Side-chain swaps in a minibinder against a NimC/NimA family protein

The target was a NimC/NimA family protein from Bacillota.

Target sequence: MNKIVEALKKAGTFFIATEDGDQPRVRPFGAVLEYDGKPYLCTGNAKPCFAQMKANPKVEISATYPDHSWLRLTAKVEPIDSDDIRAAMLEEYPELKGMYHVGDGIFEVLEIKEASGGIYSFGAEPVIL

Starting binder sequence: GYSVEVAVEQKDGEALLEYTVRREDGSVAWYLRADPDEVFPSREDLYKFALFFALQQARSLAR

Folding the sequences together gives this model.
């Protein structure tokens, strides 16, 4: 399994920071998919975060784990126009079918690219991803 | 395993979601209150969205 996908699935909820001009913005995400060995996120294209990611693809991802360790990843995100990946995301998370469908002109999938970071904790060596 | 509790509010173009994941003994395993960064067509849709996060978190804790 892709290490990024494994870390994000383990977190369950993770937070993605984006840049809105000179203002940082942060909101929760909960879906991540491995497709052909690559990690993907999803969102709706009317959301402010999607416009922010298109304007500046640099993001940072944060999450905490029950053992009080925390994930920090720096990455870029790229929207990928692929109905195959959209379909795979909806099969991975069937709950999303209540809001999105393949071909709705709204549902977007984004590849996580150039990820750097790890899982950190007090008193132990970080796990580099 | 785990139980989930969800609360939502949408007013004046702002949305808020809140969820708690509890262990069988009633203790809190996870809690989140957050702005989803969007407005939904109805409160029911916002509730379903928040429930998605709660369920994913409960699945993560059960691993």
């Amino acid at each position: 399994m892709n290490k990024i996908v494994e870390a994000l699935k383990k977190a369950g909820t993770f937070f993605i920071a984006t840049e809105d001009g000179d203002q940082p913005r942060v909101r929760p995400f909960g879906a991540v998919l491995e497709y052909d060995g690559k990690p993907y996120l999803c969102t709706g294209n009317a959301k402010p975060c999607f416009a922010q990611m298109k304007a500046n693809p640099k993001v940072e991802i944060s999450a905490t784990y029950p053992d009080h360790s925390w994930l920090r990843l720096t990455a870029k995100v790229e929207p990928i126009d692929s109905d195959d990946i959209r379909a795979a995301m909806l099969e991975e998370y069937p709950e999303l079918k209540g809001m999105y469908h393949v071909g709705d002109g709204i549902f977007e999938v984004l590849e996580i690219k150039e990820a750097s970071g790890g899982i950190y904790s007090f008193g132990a060596e970080p796990v580099i991803l | 395993g785990y139980s989930v509790e969800v609360a939502v509010e949408q007013k004046d173009g702002e949305a808020l979601l809140e969820y708690t994941v509890r262990r069988e003994d009633g203790s809190v395993a996870w809690y989140l209150r957050a702005d989803p960064d969007e407005v939904f067509p109805s409160r029911e849709d916002l509730y379903k969205f928040a429930l998605f996060f709660a369920l994913q978190q409960a699945r993560s804790l059960a691993r």

Every structure and binding outcome here was computed, and none was measured.

The first step was Y19F, on the binder's second strand, where Tyr19 made a hydrogen bond to the target's Thr13. The swap was predicted to reduce affinity, and the variant could not be placed reliably on the target. Phenylalanine is tyrosine without the hydroxyl, so losing that hydrogen bond was the likely cause. The starting sequence remained the best design so far.

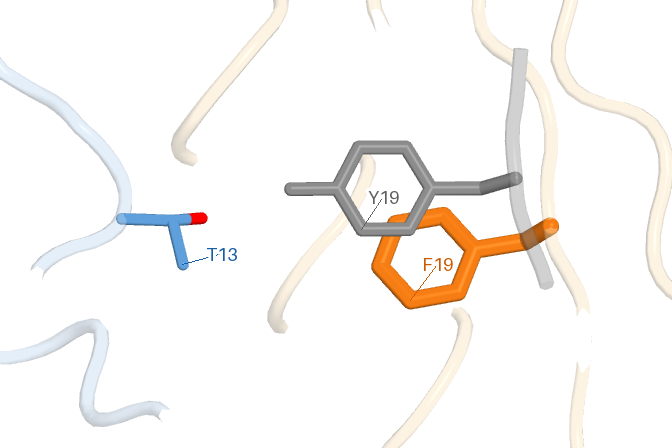
Y19F beside the target's Thr13, with the old side chain in gray, the new one in orange and the target residue in blue. Each close-up shows one of several predicted models, with close polar atoms joined by dashes; the text goes by what most predictions agree on, which may be fewer bonds.

Next came S60A, in the binder's helix, where Ser60 hydrogen-bonded to the backbone of the target's Lys10. After this swap, the binder was predicted to bind tighter. Ala60 only grazed the target from Lys9 to Gly12, while the binder's Leu55 gained contact with the target's Glu95. Alanine favors a helix more than serine does, which may have outweighed the lost hydrogen bond. S60A was carried forward.

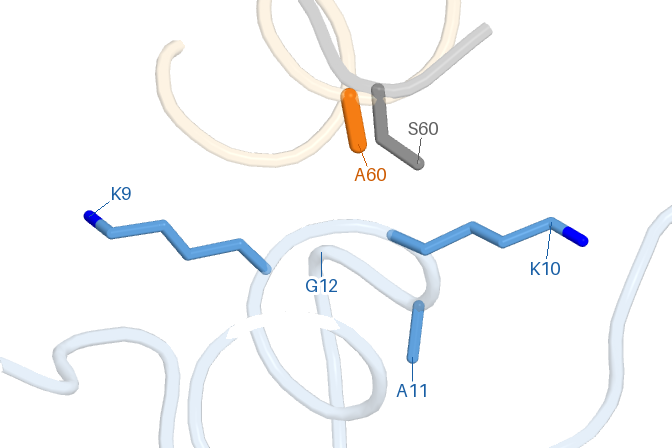
S60A with the target's Lys9, Lys10, Ala11 and Gly12.

F49Y added a hydroxyl to the binder's Phe49, a helix residue resting against the target's Met99. Compared with the best design so far, computed binding was stronger. Tyr49 still lay against Met99, and the binder's Leu55 lost its contact with the target's Glu95, so the contacts did not explain the gain. F49Y was kept alongside S60A.

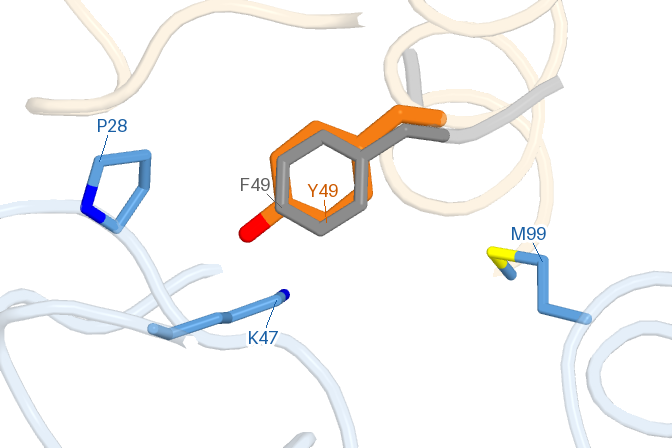
F49Y with the target's Pro28, Lys47 and Met99.

F52R replaced the binder's Phe52, which reached from the helix to the target's Gly30, Ala31, Tyr93 and Leu96. The variant was predicted to associate far less readily than the best design so far, and no dependable bound arrangement emerged. This patch was largely nonpolar, and it probably could not compensate arginine for the water its charge would shed on burial. Phe52 stayed.

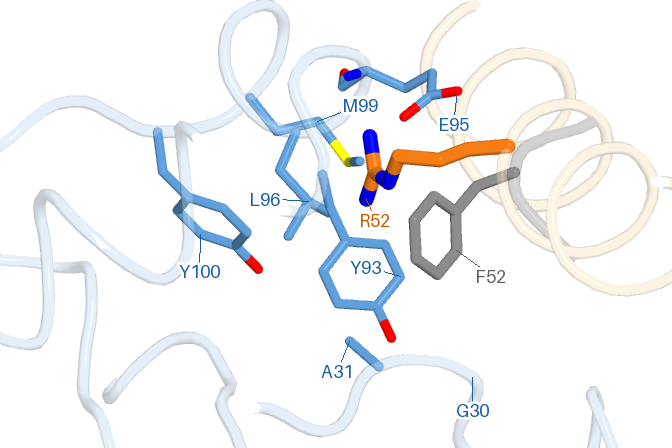
F52R laid onto the earlier design's pose, with target residues including Gly30, Ala31, Tyr93 and Leu96.

One helical turn along, Q56R changed the binder's Gln56, which leaned on the target's Tyr93. The prediction was that the binder might well hold the target less avidly. Arg56 kept the Tyr93 contact and formed a salt bridge with the target's Glu95, while the binder's Trp30 gained contact with the target's Thr13. These additions did not explain the decline, though salt bridges often yield little because both charges are already well served by water. The swap was dropped.

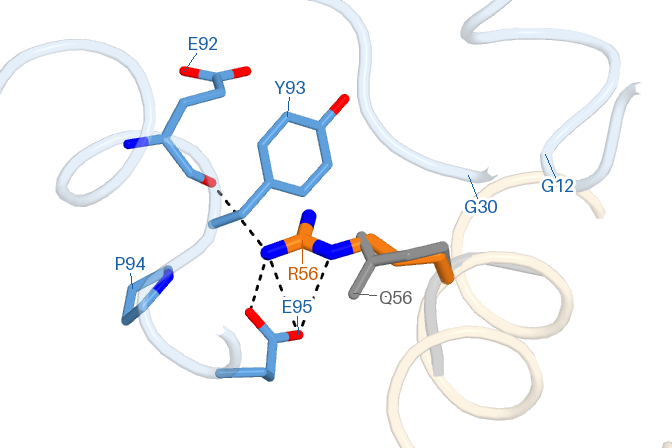
Q56R with target residues including Tyr93 and Glu95.

W30V altered the binder's third strand, where Trp30 lay against Pro66 in a target loop. With this swap, the binder was expected to bind much less tightly. Val30 made no consistent contact with the target, and the binder's Gln57 lost its hydrogen bonding to the target's Thr13. New contacts from the binder's Phe52 and Gln56, to the target's Glu95 and Gly30 respectively, did not compensate. Valine was probably too short to replace a broad aromatic face against proline, and Trp30 was retained.

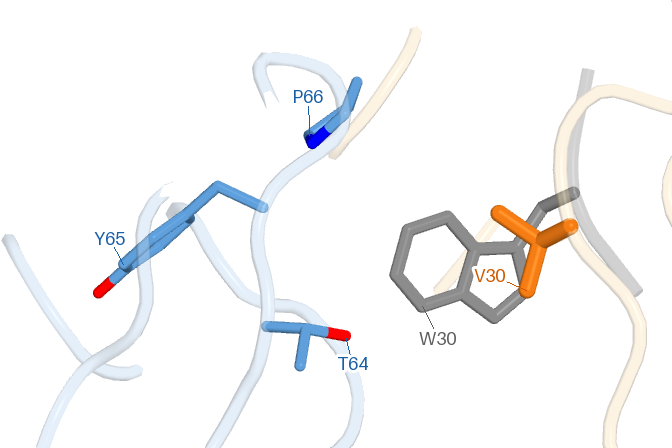
W30V with the target's Thr64, Tyr65 and Pro66.

Back in the helix, F53D replaced the binder's Phe53, which covered the target's Pro28, Phe29 and Gly30. The prediction classed this swap as strongly affinity-reducing, and it left the binder's placement uncertain. Aspartate likely removed hydrophobic contact while putting a negative charge against a surface poorly suited to it. The best design so far was unchanged.

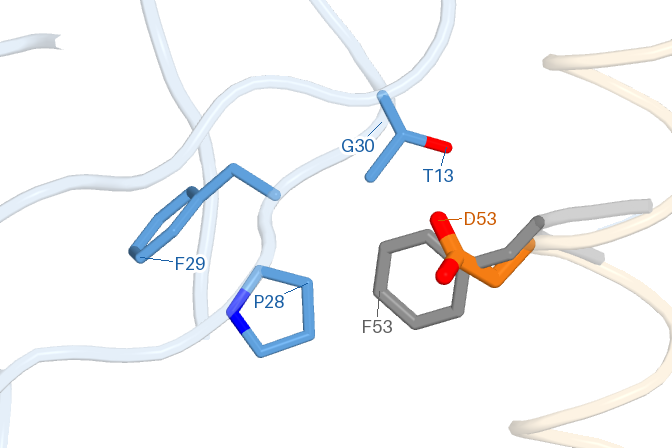
F53D with the target's Thr13, Pro28, Phe29 and Gly30.

F53W put a larger aromatic group at the same binder position, where phenylalanine met the target from Pro28 to Gly30. After this swap, the binder was predicted to bind far more loosely. There was no trustworthy model of the complex to inspect. Since tryptophan is also largely hydrophobic, size or shape was the probable difficulty, with too little room for its fused rings. The swap was set aside.

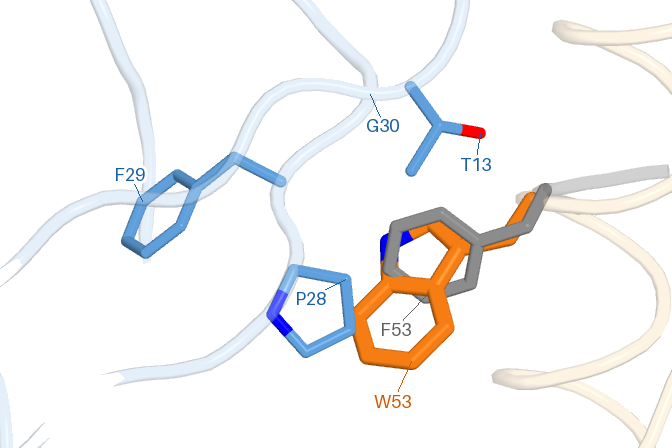
F53W beside the target's Thr13 and Pro28 through Gly30.

A60W changed the binder's Ala60, which lightly brushed the target's Lys9, Lys10, Ala11 and Gly12. Against the best design so far, modelled binding was far weaker, and the variant had no well-defined position on the target. A bulky, rigid ring system may have been hard to fit where the binder's helix approached the end of a target helix. Ala60 stayed.

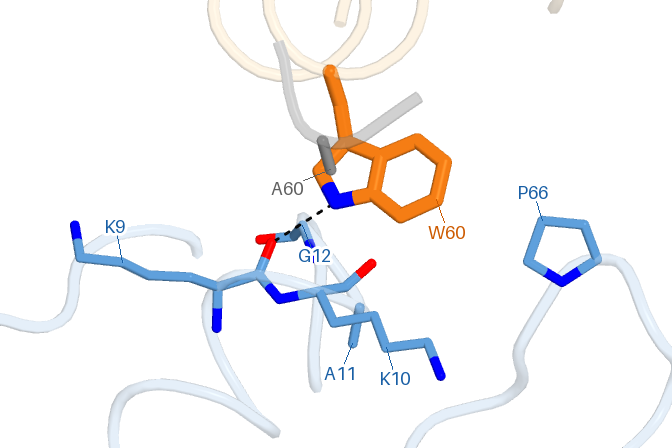
A60W with the target's Lys9 through Gly12 and Pro66.

The next step, A60E, placed a negative charge at that same lightly engaged site by the target's Lys9 and Lys10. The binder was predicted to hold the target about as avidly as before. Glu60 rested against the target's Lys9 and Gly12. The binder's Phe52 and Leu55 gained contact with the target's Glu95, and its Gln56 hydrogen-bonded to the backbone of the target's Gly12. The binder's Arg63 also no longer sat near the like charge of the target's Lys9. Flexible, helix-friendly glutamate thus seemed to be tolerated, but the added contacts brought no clear benefit, and alanine was kept.

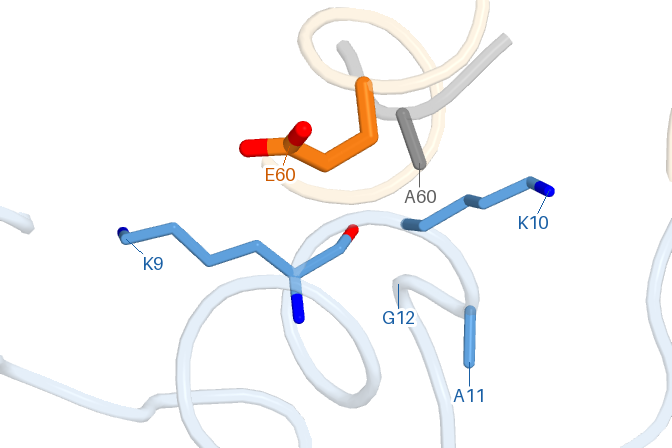
A60E with the target's Lys9, Lys10, Ala11 and Gly12.

W30S put a small polar residue in place of the binder's Trp30, the strand residue lying on the target's Pro66. With it, the binder was expected to bind far less tightly. Ser30 had no lasting contact with the target, although the binder's Phe52 gained one with the target's Glu95. This time the binder's Gln57 kept its hydrogen bonds, which suggested that the missing tryptophan ring was the problem common to serine and valine. Trp30 remained.

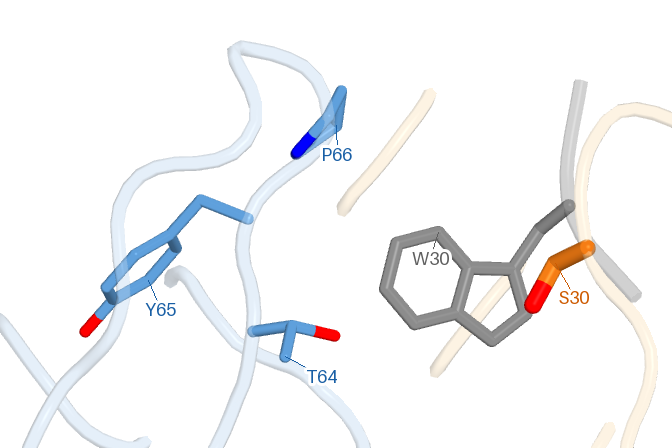
W30S beside the target's Thr64, Tyr65 and Pro66.

Further along the third strand, L32Y replaced the binder's Leu32, which touched the target's Phe15. This swap was computed to be affinity-reducing. Tyr32 reached both Phe15 and Pro28 on the target, and the binder's Gln56 met the target's Gly30, but the binder's Asp37 lost its packing against the target's Arg27. The larger side chain may have nudged the nearby binder loop out of its preferred fit. Leu32 was retained.

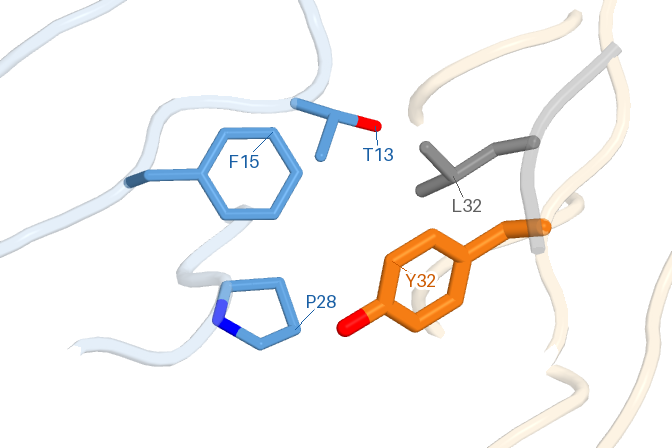
L32Y with the target's Thr13, Phe15 and Pro28.

F53A trimmed the binder's Phe53 to a methyl group, removing the ring that met the target's Pro28, Phe29 and Gly30. The variant was predicted to associate much less readily than the best design so far. Ala53 did not engage the target consistently and probably left a gap. Being nonpolar and good for a helix was apparently not enough here without sufficient reach. The swap was not kept.

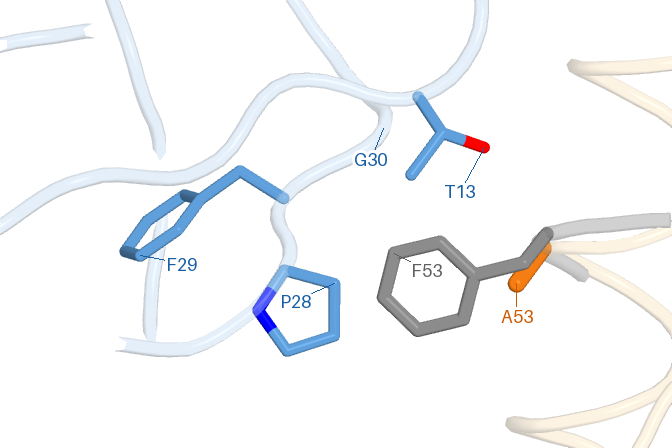
F53A with the target's Thr13, Pro28, Phe29 and Gly30.

F53L exchanged the same binder ring, lying over the target's Pro28 to Gly30, for a branched aliphatic side chain. The prediction was that the binder might well hold the target far more avidly. Leu53 sat against the target's Pro28 and Phe29, giving up Gly30. Elsewhere, the binder's Trp30 gained contact with the target's Thr64, its Leu32 reached the target's Thr13, and its Tyr49 hydrogen-bonded to the backbone of the target's Pro28. Leucine plausibly filled the space that alanine left empty while letting its neighbors settle closer than either aromatic residue allowed. F53L joined the best design so far.

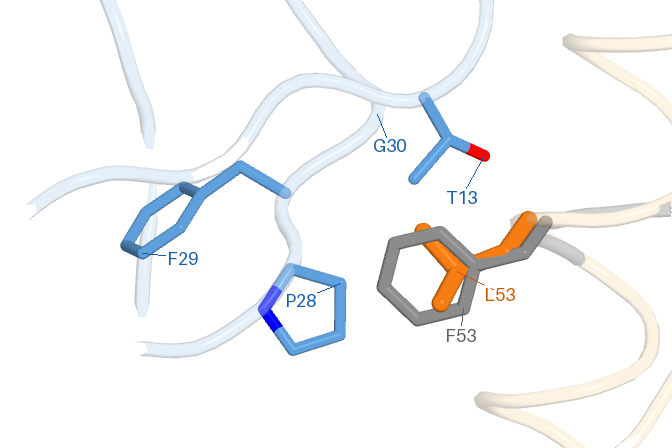
F53L beside the target's Thr13 and Pro28 through Gly30.

P36D changed a binder loop, where Pro36 only skimmed the target's Arg27 and Pro28. With this swap, the binder was expected to bind less tightly. Asp36 made fuller contact with both, but the binder's Ala34 lost its packing against the target's Pro28, as did its Asp37 against Arg27. The binder's Glu38 traded its salt bridge with the target's Lys47 for one with Arg27, and also touched the target's Cys49 and hydrogen-bonded to its backbone. Proline may have held this already acidic loop in a more useful shape, and it was kept.

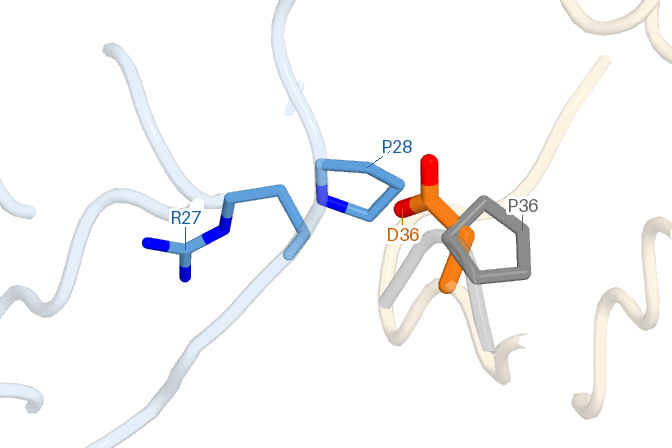
P36D with the target's Arg27 and Pro28.

In the same loop, D35L replaced the binder's Asp35, which had glancing contact with the target's Val26, Arg27 and Pro28. Relative to the best design so far, predicted binding was weaker. Leu35 merely brushed Val26, so the contacts explained little. Aspartate may have supported the turn or complemented the charge of the target's Arg27, whereas leucine found little to bury itself against. Asp35 stayed.

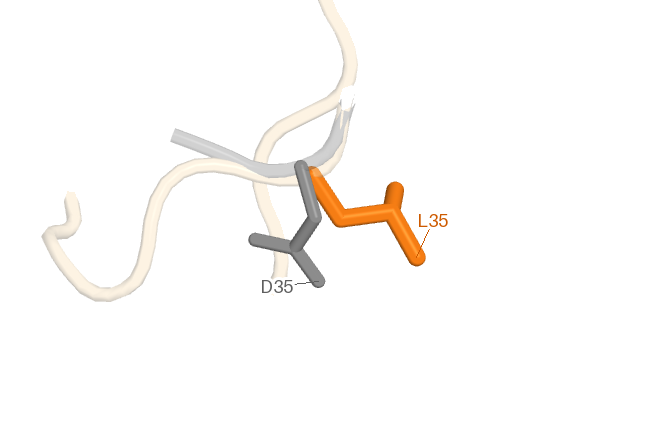
D35L, with no target residue close enough to be drawn.

The best design of the series was F49Y+F53L+S60A. It was predicted to bind far better than the starting design, and its interface was modelled with confidence.

Final binder sequence: GYSVEVAVEQKDGEALLEYTVRREDGSVAWYLRADPDEVFPSREDLYKYALFLALQQARALAR

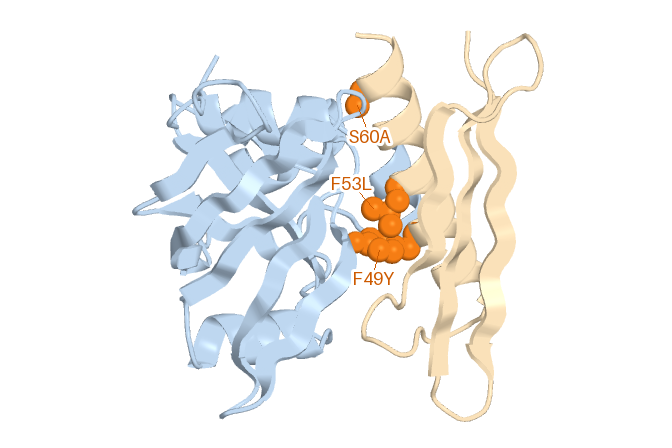
The whole final complex, with the target in pale blue, the binder in pale orange and the side chains that differ from the start as orange spheres.

Overall, the predictions favored a binder with closely fitted hydrophobic side chains. On its helix, that meant Phe52 against the target's Gly30, Ala31, Tyr93 and Leu96, and a medium-sized Leu53 against the target's Pro28 and Phe29. On its third strand, it meant a broad Trp30 over the target's Thr64 to Pro66, and Leu32 by the target's Thr13 and Phe15. Tyrosine was preferred to phenylalanine at binder positions 19 and 49, where it hydrogen-bonded to the target's Thr13 and Pro28 backbone, respectively. Binder position 60 suited alanine and glutamate about equally. The binder's loop fared best with Asp35 and Pro36 intact, and with Asp37 and Glu38 paired to the target's Arg27 and Lys47.

The predictions disfavored the charges tried at binder positions 52 and 53, small residues at 30 and 53, tryptophan at 53 and 60, tyrosine at 32 and arginine at 56. An added contact or salt bridge was no guarantee of better predicted binding, and the fit of each side chain with the rest of the interface appeared to matter more.